Substitutions in an antibody Fv against a DUF4287 domain-containing protein

A histidine at the start of a helix, contacted by both antibody chains, marked the site on the target, a DUF4287 domain-containing protein from Bacteroidota. All structures and binding effects described here were computed, not measured.

Target sequence: MNKINLTAYYATIKKKTGKTPGDFKTLAITKGYFENGILKPTIKAAEVIAWLKADFGLGHGHSLAIYHSLKEDVGQA

Starting Fv: VH: EVQLQQSGVELVRAGSSVKMSCKASGYTITSYPMNWVKQRPGQGLEWIGYNYPSIELIAYNEKFKGKTTLTVDKSSSTAYMQLRSLTSEDSAVYFCARNASFSLLDGIGYWGQGTTLTVSS VL: DIQMTQIPSSLSASLGDRVSISCRASQDIDGGLNWYQQKPDGTIKLLIYFASNLYSGVPSRFSGSGSGTDYSLTISNLEQEDIATYFCQQSYDVPLTFGGGTKLEIK

Predicted starting complex, target first:
Amino acid sequence: MNKINLTAYYATIKKKTGKTPGDFKTLAITKGYFENGILKPTIKAAEVIAWLKADFGLGHGHSLAIYHSLKEDVGQA
Amino acid sequence: EVQLQQSGVELVRAGSSVKMSCKASGYTITSYPMNWVKQRPGQGLEWIGYNYPSIELIAYNEKFKGKTTLTVDKSSSTAYMQLRSLTSEDSAVYFCARNASFSLLDGIGYWGQGTTLTVSS
Amino acid sequence: DIQMTQIPSSLSASLGDRVSISCRASQDIDGGLNWYQQKPDGTIKLLIYFASNLYSGVPSRFSGSGSGTDYSLTISNLEQEDIATYFCQQSYDVPLTFGGGTKLEIK
């Protein structure tokens, strides 16, 4: 899998918002998206993407990259 | 090897619906976004949307949202696109196409051969 | 929507030439730009992803460059098999959008 291209998304996200994937995980925990250290099964990708677009102005691909980071280590399955 | 085999030529009447198929082999169809792309004769490419089943995400171009329905049947490894309320503007070649990876930056790496749709009045 | 303006719309060149195709986005797309080749029979292949990365199996005479809003595809040492229409496409945001295409002919 192309972990380098997710890194490019994360670099743009940091430039635009000042935040890392870890920062978004903390925000998602505060928002109630997590239970027992994992993203709740009831929280779907579309909801996370909508949240990130609304609150941080992130584009679809960037929001999807953050979603993957919340679901666990993307590309390592 | 990854292959996408699309259904054959469709000739349909205006006002009806059509459902096109895209049979995937060489990978698990639910693991990557499956895009659909429209190309009218002598014109460019227009993205319709994608279905990414493993994360339950379907993204549509708003232009097509009321026009199309994207589905995937995992048991048959087949993606489908239904177009409804057909008009002559829907006459085009339609491609199914899988992303090279789950990252949209890696491009659309595998393309079907296209299905030609002709809508008659 | 992010508009992709592709220039020229058609191009005529000789075997062995070096040609370049320009693609401009209506906003910064931060390198999220891909290039595709559509052969006369209609088949489509990915050439370049993320502005400058050569896709597997693509000849090294193809290269991509650019950043921000301005990108280009270059074909060095033009060959007969390069007769095709070329499209750029941005992956920065949905809807994913394509340039209008460049039809390449060999004179």

Antibody residues are labelled HC (heavy chain) or LC (light chain) and numbered sequentially along each chain; unlabelled residues belong to the target. Each design was made from, and compared with, the reference: the best design so far, initially the starting Fv.

Design 1. HC A59→Q + LC Y49→I changed a CDR-H2 alanine that grazed H60 and a framework tyrosine that grazed N2 and N5. Predicted binding was essentially unchanged, and neither substitution was kept. In a shifted pose, the glutamine rested against H60 and the isoleucine against N5, gains perhaps offset by lost contacts with I49, T12 and G59.

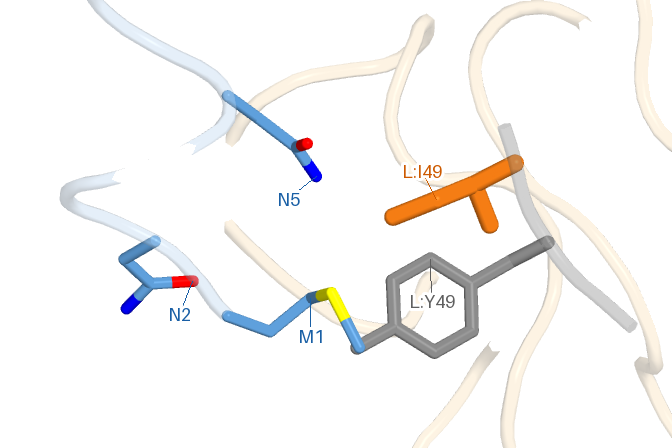
LC Y49→I near M1, N2 and N5, with the old side chain in gray, the new one in orange and target residues in blue. Dashes in these pictures mark polar contacts in a single prediction; the discussion ignores those that don't recur across predictions.

Design 2. LC S91→I + LC V94→Q altered CDR-L3, where the serine brushed Y9 and the valine lay against H60. The pair was predicted to weaken binding greatly. The glutamine hydrogen-bonded to H60 and the isoleucine just reached G61, but the pose moved and LC D30 lost T12. The larger side chains may have fitted poorly here.

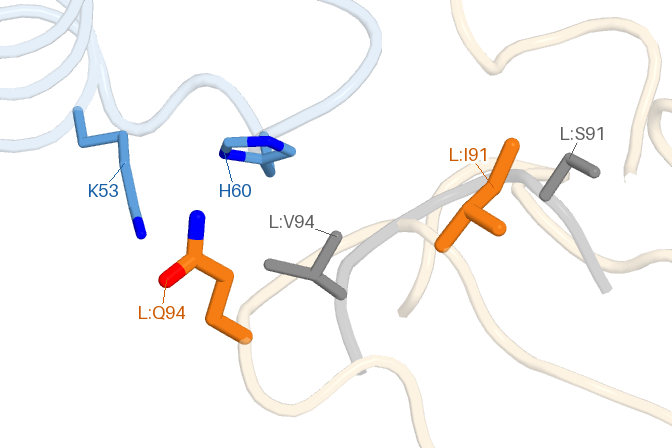
LC S91→I + LC V94→Q, shown with K53 and H60.

Design 3. HC Y52→N replaced a CDR-H2 tyrosine that packed against H68 and hydrogen-bonded to it. This was predicted to weaken binding. The asparagine made no lasting contact with the target, probably because it was too short to reach the histidine that the aromatic ring had covered.

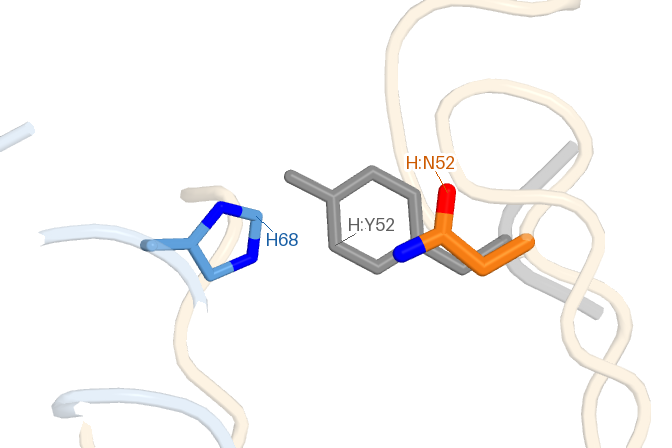
HC Y52→N beside H68.

Design 4. HC Y52→N + HC E56→Q changed the same partner of H68 along with a glutamate that formed a salt bridge with K44. Predicted binding weakened sharply. The asparagine again found no partner, while the glutamine held K44 by a hydrogen bond. The larger loss than in design 3 suggested that the charge pairing mattered.

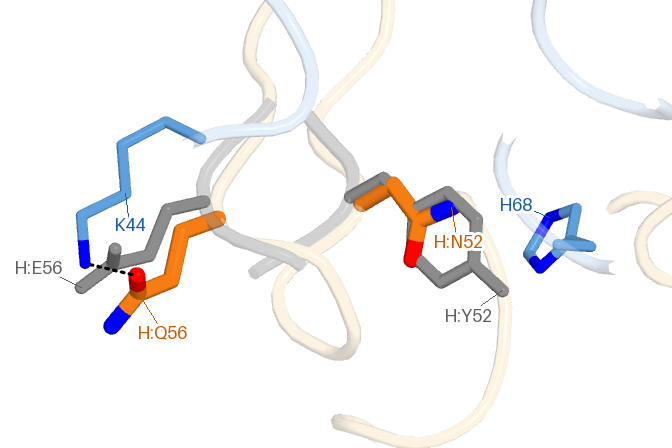
HC Y52→N + HC E56→Q, shown with K44 and H68.

Design 5. LC D93→S shortened a CDR-L3 residue that lay against G59 and hydrogen-bonded to the H60 backbone. The substitution was predicted to weaken binding. The serine only skimmed H60, and the pose shifted. Aspartate suits the exposed backbone amides at the start of a helix, and serine probably could not supply the same anchor.

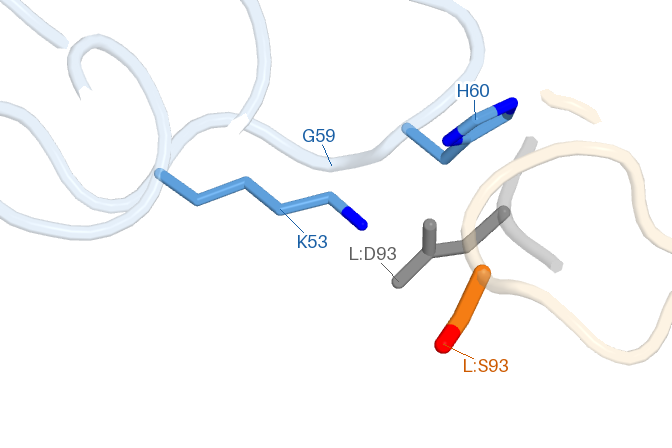
LC D93→S near K53, G59 and H60.

Design 6. HC Y50→Q exchanged a CDR-H2 tyrosine that hydrogen-bonded to H60. Binding was predicted to weaken. The glutamine had no stable target contact; although able to form hydrogen bonds, it probably lacked the reach and rigidity of the tyrosine.

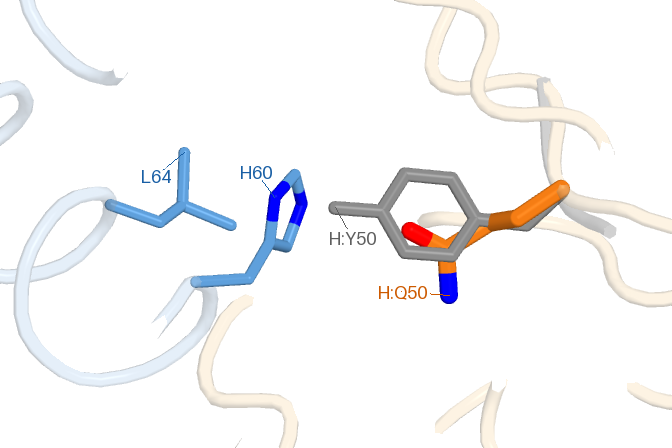
HC Y50→Q beside H60 and L64.

Design 7. HC Y52→H + LC D30→E replaced the tyrosine on H68 and a CDR-L1 aspartate that touched and hydrogen-bonded to T12. Together they were predicted to weaken binding. The glutamate lay along T12 and K16, forming a salt bridge with the latter, but the new histidine lost hold of H68. That loss may have outweighed the added charge pair.

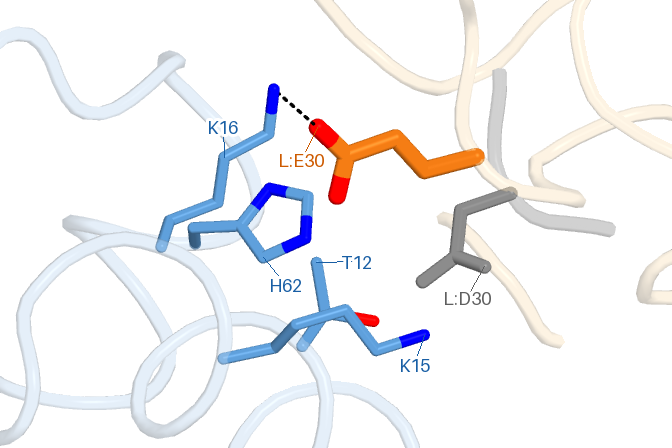
LC D30→E among T12, K15, K16 and H62.

Design 8. HC Y50→H + HC L57→F changed a hydrogen-bond partner of H60 and a CDR-H2 leucine seated on A45, A46 and I49. A large weakening of binding was predicted. No reliable pose emerged, so contacts could not explain the result or assign it to either substitution.

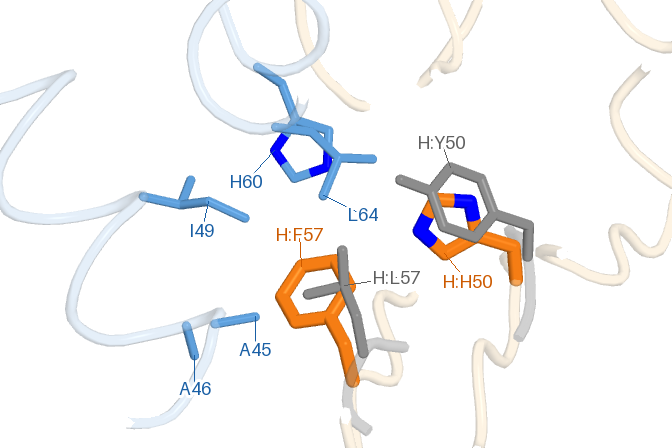
HC Y50→H + HC L57→F, shown with A45, A46, I49, H60 and L64.

Design 9. HC F102→P + HC L105→I altered CDR-H3, where the phenylalanine contacted L6 and H68 and the leucine contacted Y9. Predicted binding stayed about level, and the reference was retained. The proline met I4, the isoleucine stayed on Y9, and LC Y92 traded its hydrogen bond to K16 for a backbone one with G61. These exchanges apparently balanced out.

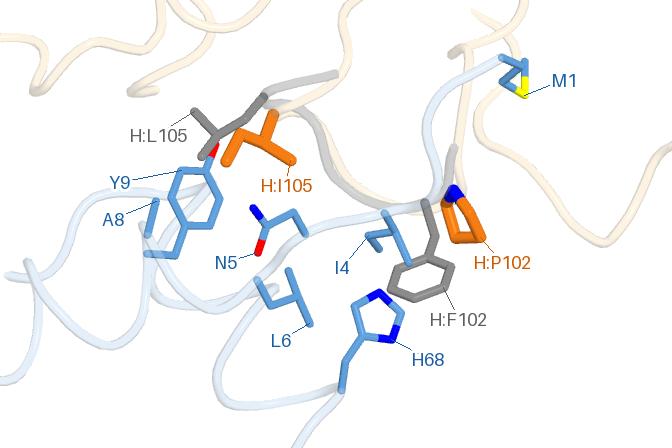
HC F102→P + HC L105→I near I4, L6, Y9 and H68.

Design 10. HC L104→P + HC L105→F replaced adjacent leucines, the first loosely touching Y9, H60, G61 and L64, the second resting on Y9. The combination was predicted to weaken binding. The proline packed against L64 and the phenylalanine against Y9 and G61, while LC hydrogen bonds to T12 and K16 disappeared. Proline may have constrained the loop unfavorably, although its effect was not isolated.

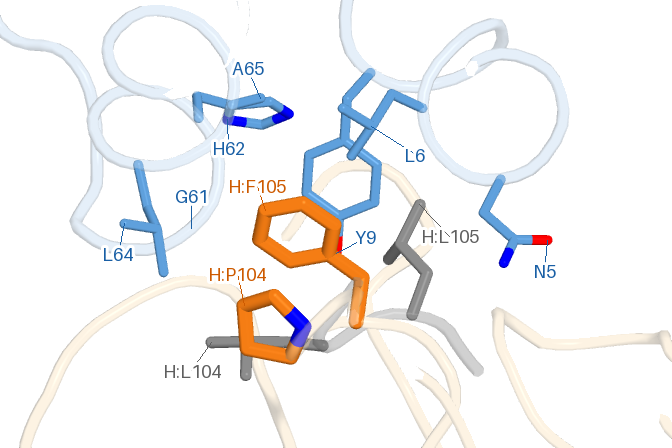
HC L104→P + HC L105→F near Y9, G61 and L64.

Design 11. HC L57→I + HC S103→T changed the leucine on A45, A46 and I49 and a CDR-H3 serine in faint contact with N5, L6 and Y9. Predicted binding weakened. The pose moved, the isoleucine retained only A45, and the threonine made only glancing contacts. Branching close to the backbone may have kept isoleucine from covering the nonpolar patch.

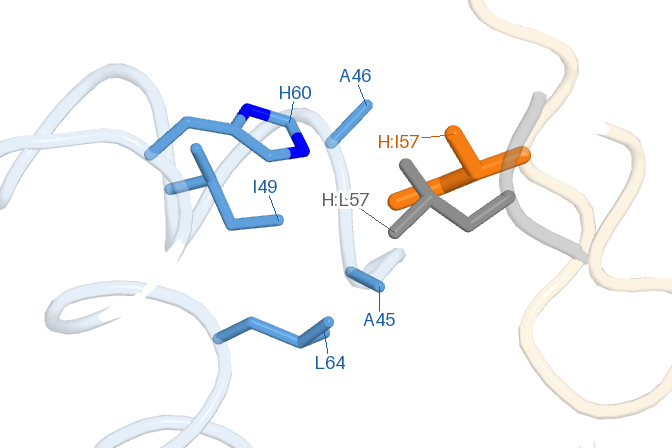
HC L57→I beside A45, A46 and I49.

Design 12. HC F102→P + HC S103→Y replaced the phenylalanine on L6 and H68 and the lightly engaged serine next to it. The pair was predicted to strengthen binding, and this design became the reference. The proline lay against H68 and hydrogen-bonded to it through its backbone, while the tyrosine spanned I4, L6, A65 and H68. Since the same proline had accompanied no gain in design 9, the aromatic ring plausibly helped by filling space between target helices, though it may have needed the proline beside it.

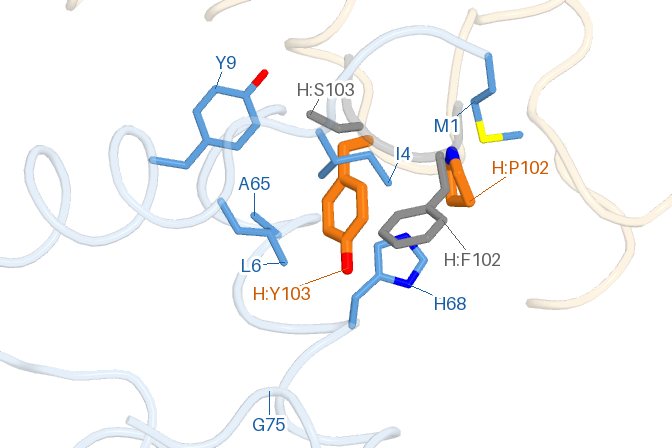
HC F102→P + HC S103→Y among I4, L6, A65 and H68.

Design 13. LC D30→L exchanged the aspartate that now contacted T12 and formed a salt bridge with K16. Binding was predicted to strengthen, and the substitution joined the reference. The leucine settled against K16 and H62, with a hydrogen bond from its backbone to H62, and LC F50 picked up T12. Nonpolar contact with the lysine's carbon chain and the histidine ring was apparently worth more than the charge pair.

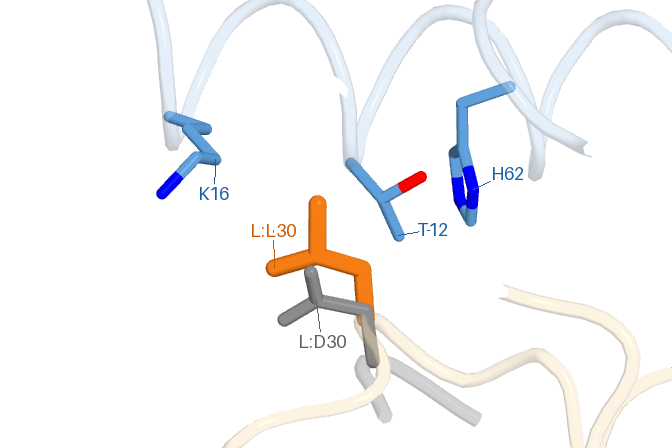
LC D30→L beside T12, K16 and H62.

Design 14. HC Y52→F + HC L105→F changed the tyrosine, which by now touched H68 without a hydrogen bond, and the leucine lying on Y9, G61 and H62. This was predicted to strengthen binding, and both were carried forward. HC F52 kept the H68 contact, suggesting that the hydroxyl was dispensable, and HC F105 covered M1, N5, L6 and Y9. Broader packing near the target's N terminus may have helped, but HC F105 had also appeared in the weaker design 10, so any benefit probably depended on its neighbors.

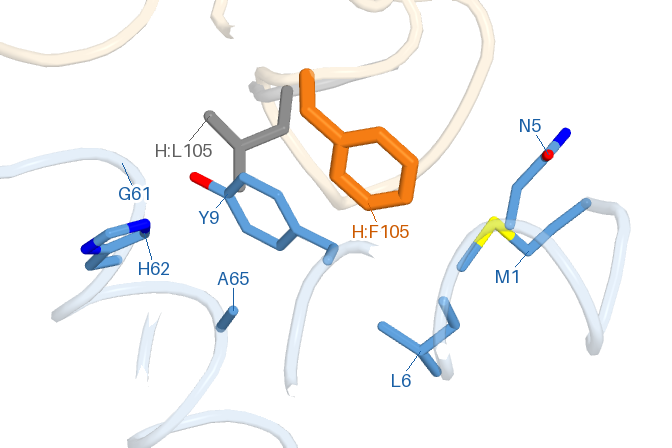
HC L105→F near M1, N5, L6 and Y9.

Design 15. HC S101→H + LC Y49→F replaced a CDR-H3 serine that brushed M1 and the framework tyrosine, now hydrogen-bonded to N5. The substitutions were predicted to weaken binding. The histidine scarcely reached N2, the phenylalanine held no steady contact, and in a shifted pose HC P102 and HC Y103 lost some packing. Either the missing hydroxyl or the added bulk could have been responsible.

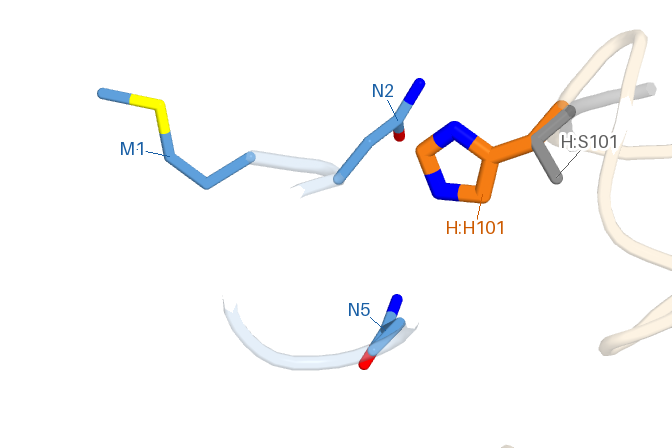
HC S101→H beside M1, N2 and N5.

Design 16. HC F105→S + HC D106→K changed the ring covering M1, N5, L6 and Y9 and a CDR-H3 aspartate that now only grazed M1. Predicted binding weakened. The serine kept only Y9, the lysine found no stable partner, and LC Y49 lost its hydrogen bond to N5. Reduced nonpolar packing was a likely cause, though the charge reversal may have contributed.

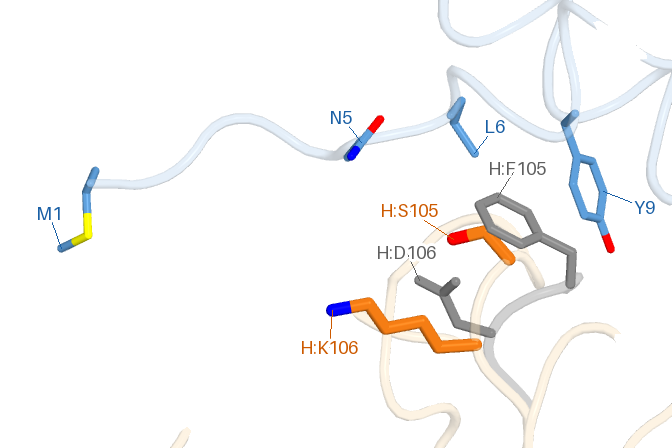
HC F105→S + HC D106→K, shown with M1, N5, L6 and Y9.

Design 17. HC Y103→F + LC L30→Q replaced the tyrosine on M1, L6, A65 and H68 and the leucine on K16 and H62. The pair was predicted to weaken binding severely. The phenylalanine exchanged M1 for Y9, the glutamine touched only T12, and HC P102 and HC F105 lost packing. The hydroxyl may have helped position CDR-H3, but its removal could not be separated from loss of the leucine favored in design 13.

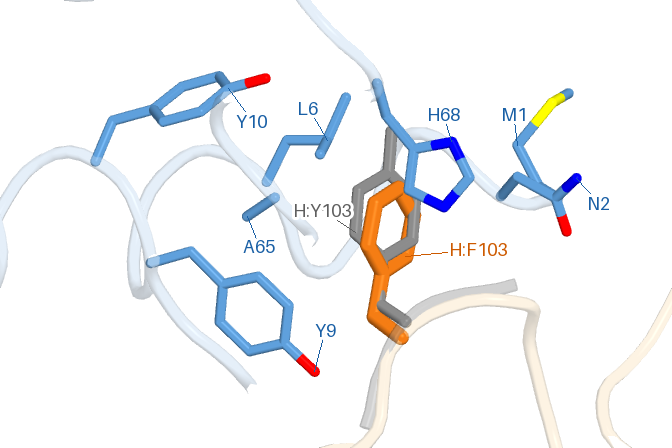
HC Y103→F among M1, L6, Y9, A65 and H68.

Design 14 was the best overall, carrying HC Y52→F + HC F102→P + HC S103→Y + HC L105→F + LC D30→L. It was predicted to bind far more strongly than the starting Fv, and its interface was modelled with confidence.

Final Fv: VH: EVQLQQSGVELVRAGSSVKMSCKASGYTITSYPMNWVKQRPGQGLEWIGYNFPSIELIAYNEKFKGKTTLTVDKSSSTAYMQLRSLTSEDSAVYFCARNASPYLFDGIGYWGQGTTLTVSS VL: DIQMTQIPSSLSASLGDRVSISCRASQDILGGLNWYQQKPDGTIKLLIYFASNLYSGVPSRFSGSGSGTDYSLTISNLEQEDIATYFCQQSYDVPLTFGGGTKLEIK

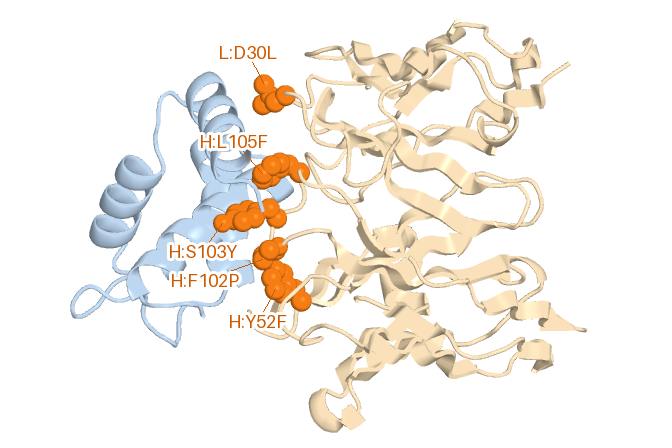
The whole final complex, with the target in pale blue, the binder in pale orange and side chains that differ from the start as orange spheres.

Taken together, the predictions favored aromatic CDR-H3 side chains against the surface formed by M1, L6, Y9, A65 and H68: tyrosine at HC 103 and phenylalanine at HC 105, alongside HC P102 and HC L104. H68 was best served by a tyrosine or phenylalanine at HC 52, and K16 and H62 by leucine at LC 30. Of the retained substitutions, only that leucine was tested alone.

Around H60, the predictions favored keeping the hydrogen bonds of HC Y50 and LC D93, the latter also paired with K53 in the final model, supported by LC Y92 and LC V94. Paired substitutions pointed less directly to a negative charge at HC 56 for K44, leucine at HC 57 for A45, A46 and I49, and tyrosine at LC 49 for N5. The predictions argued against shorter polar residues at HC 50, HC 52 and LC 93 and, more tentatively, against added bulk at LC 91 and LC 94, proline at HC 104 and a small side chain at HC 105.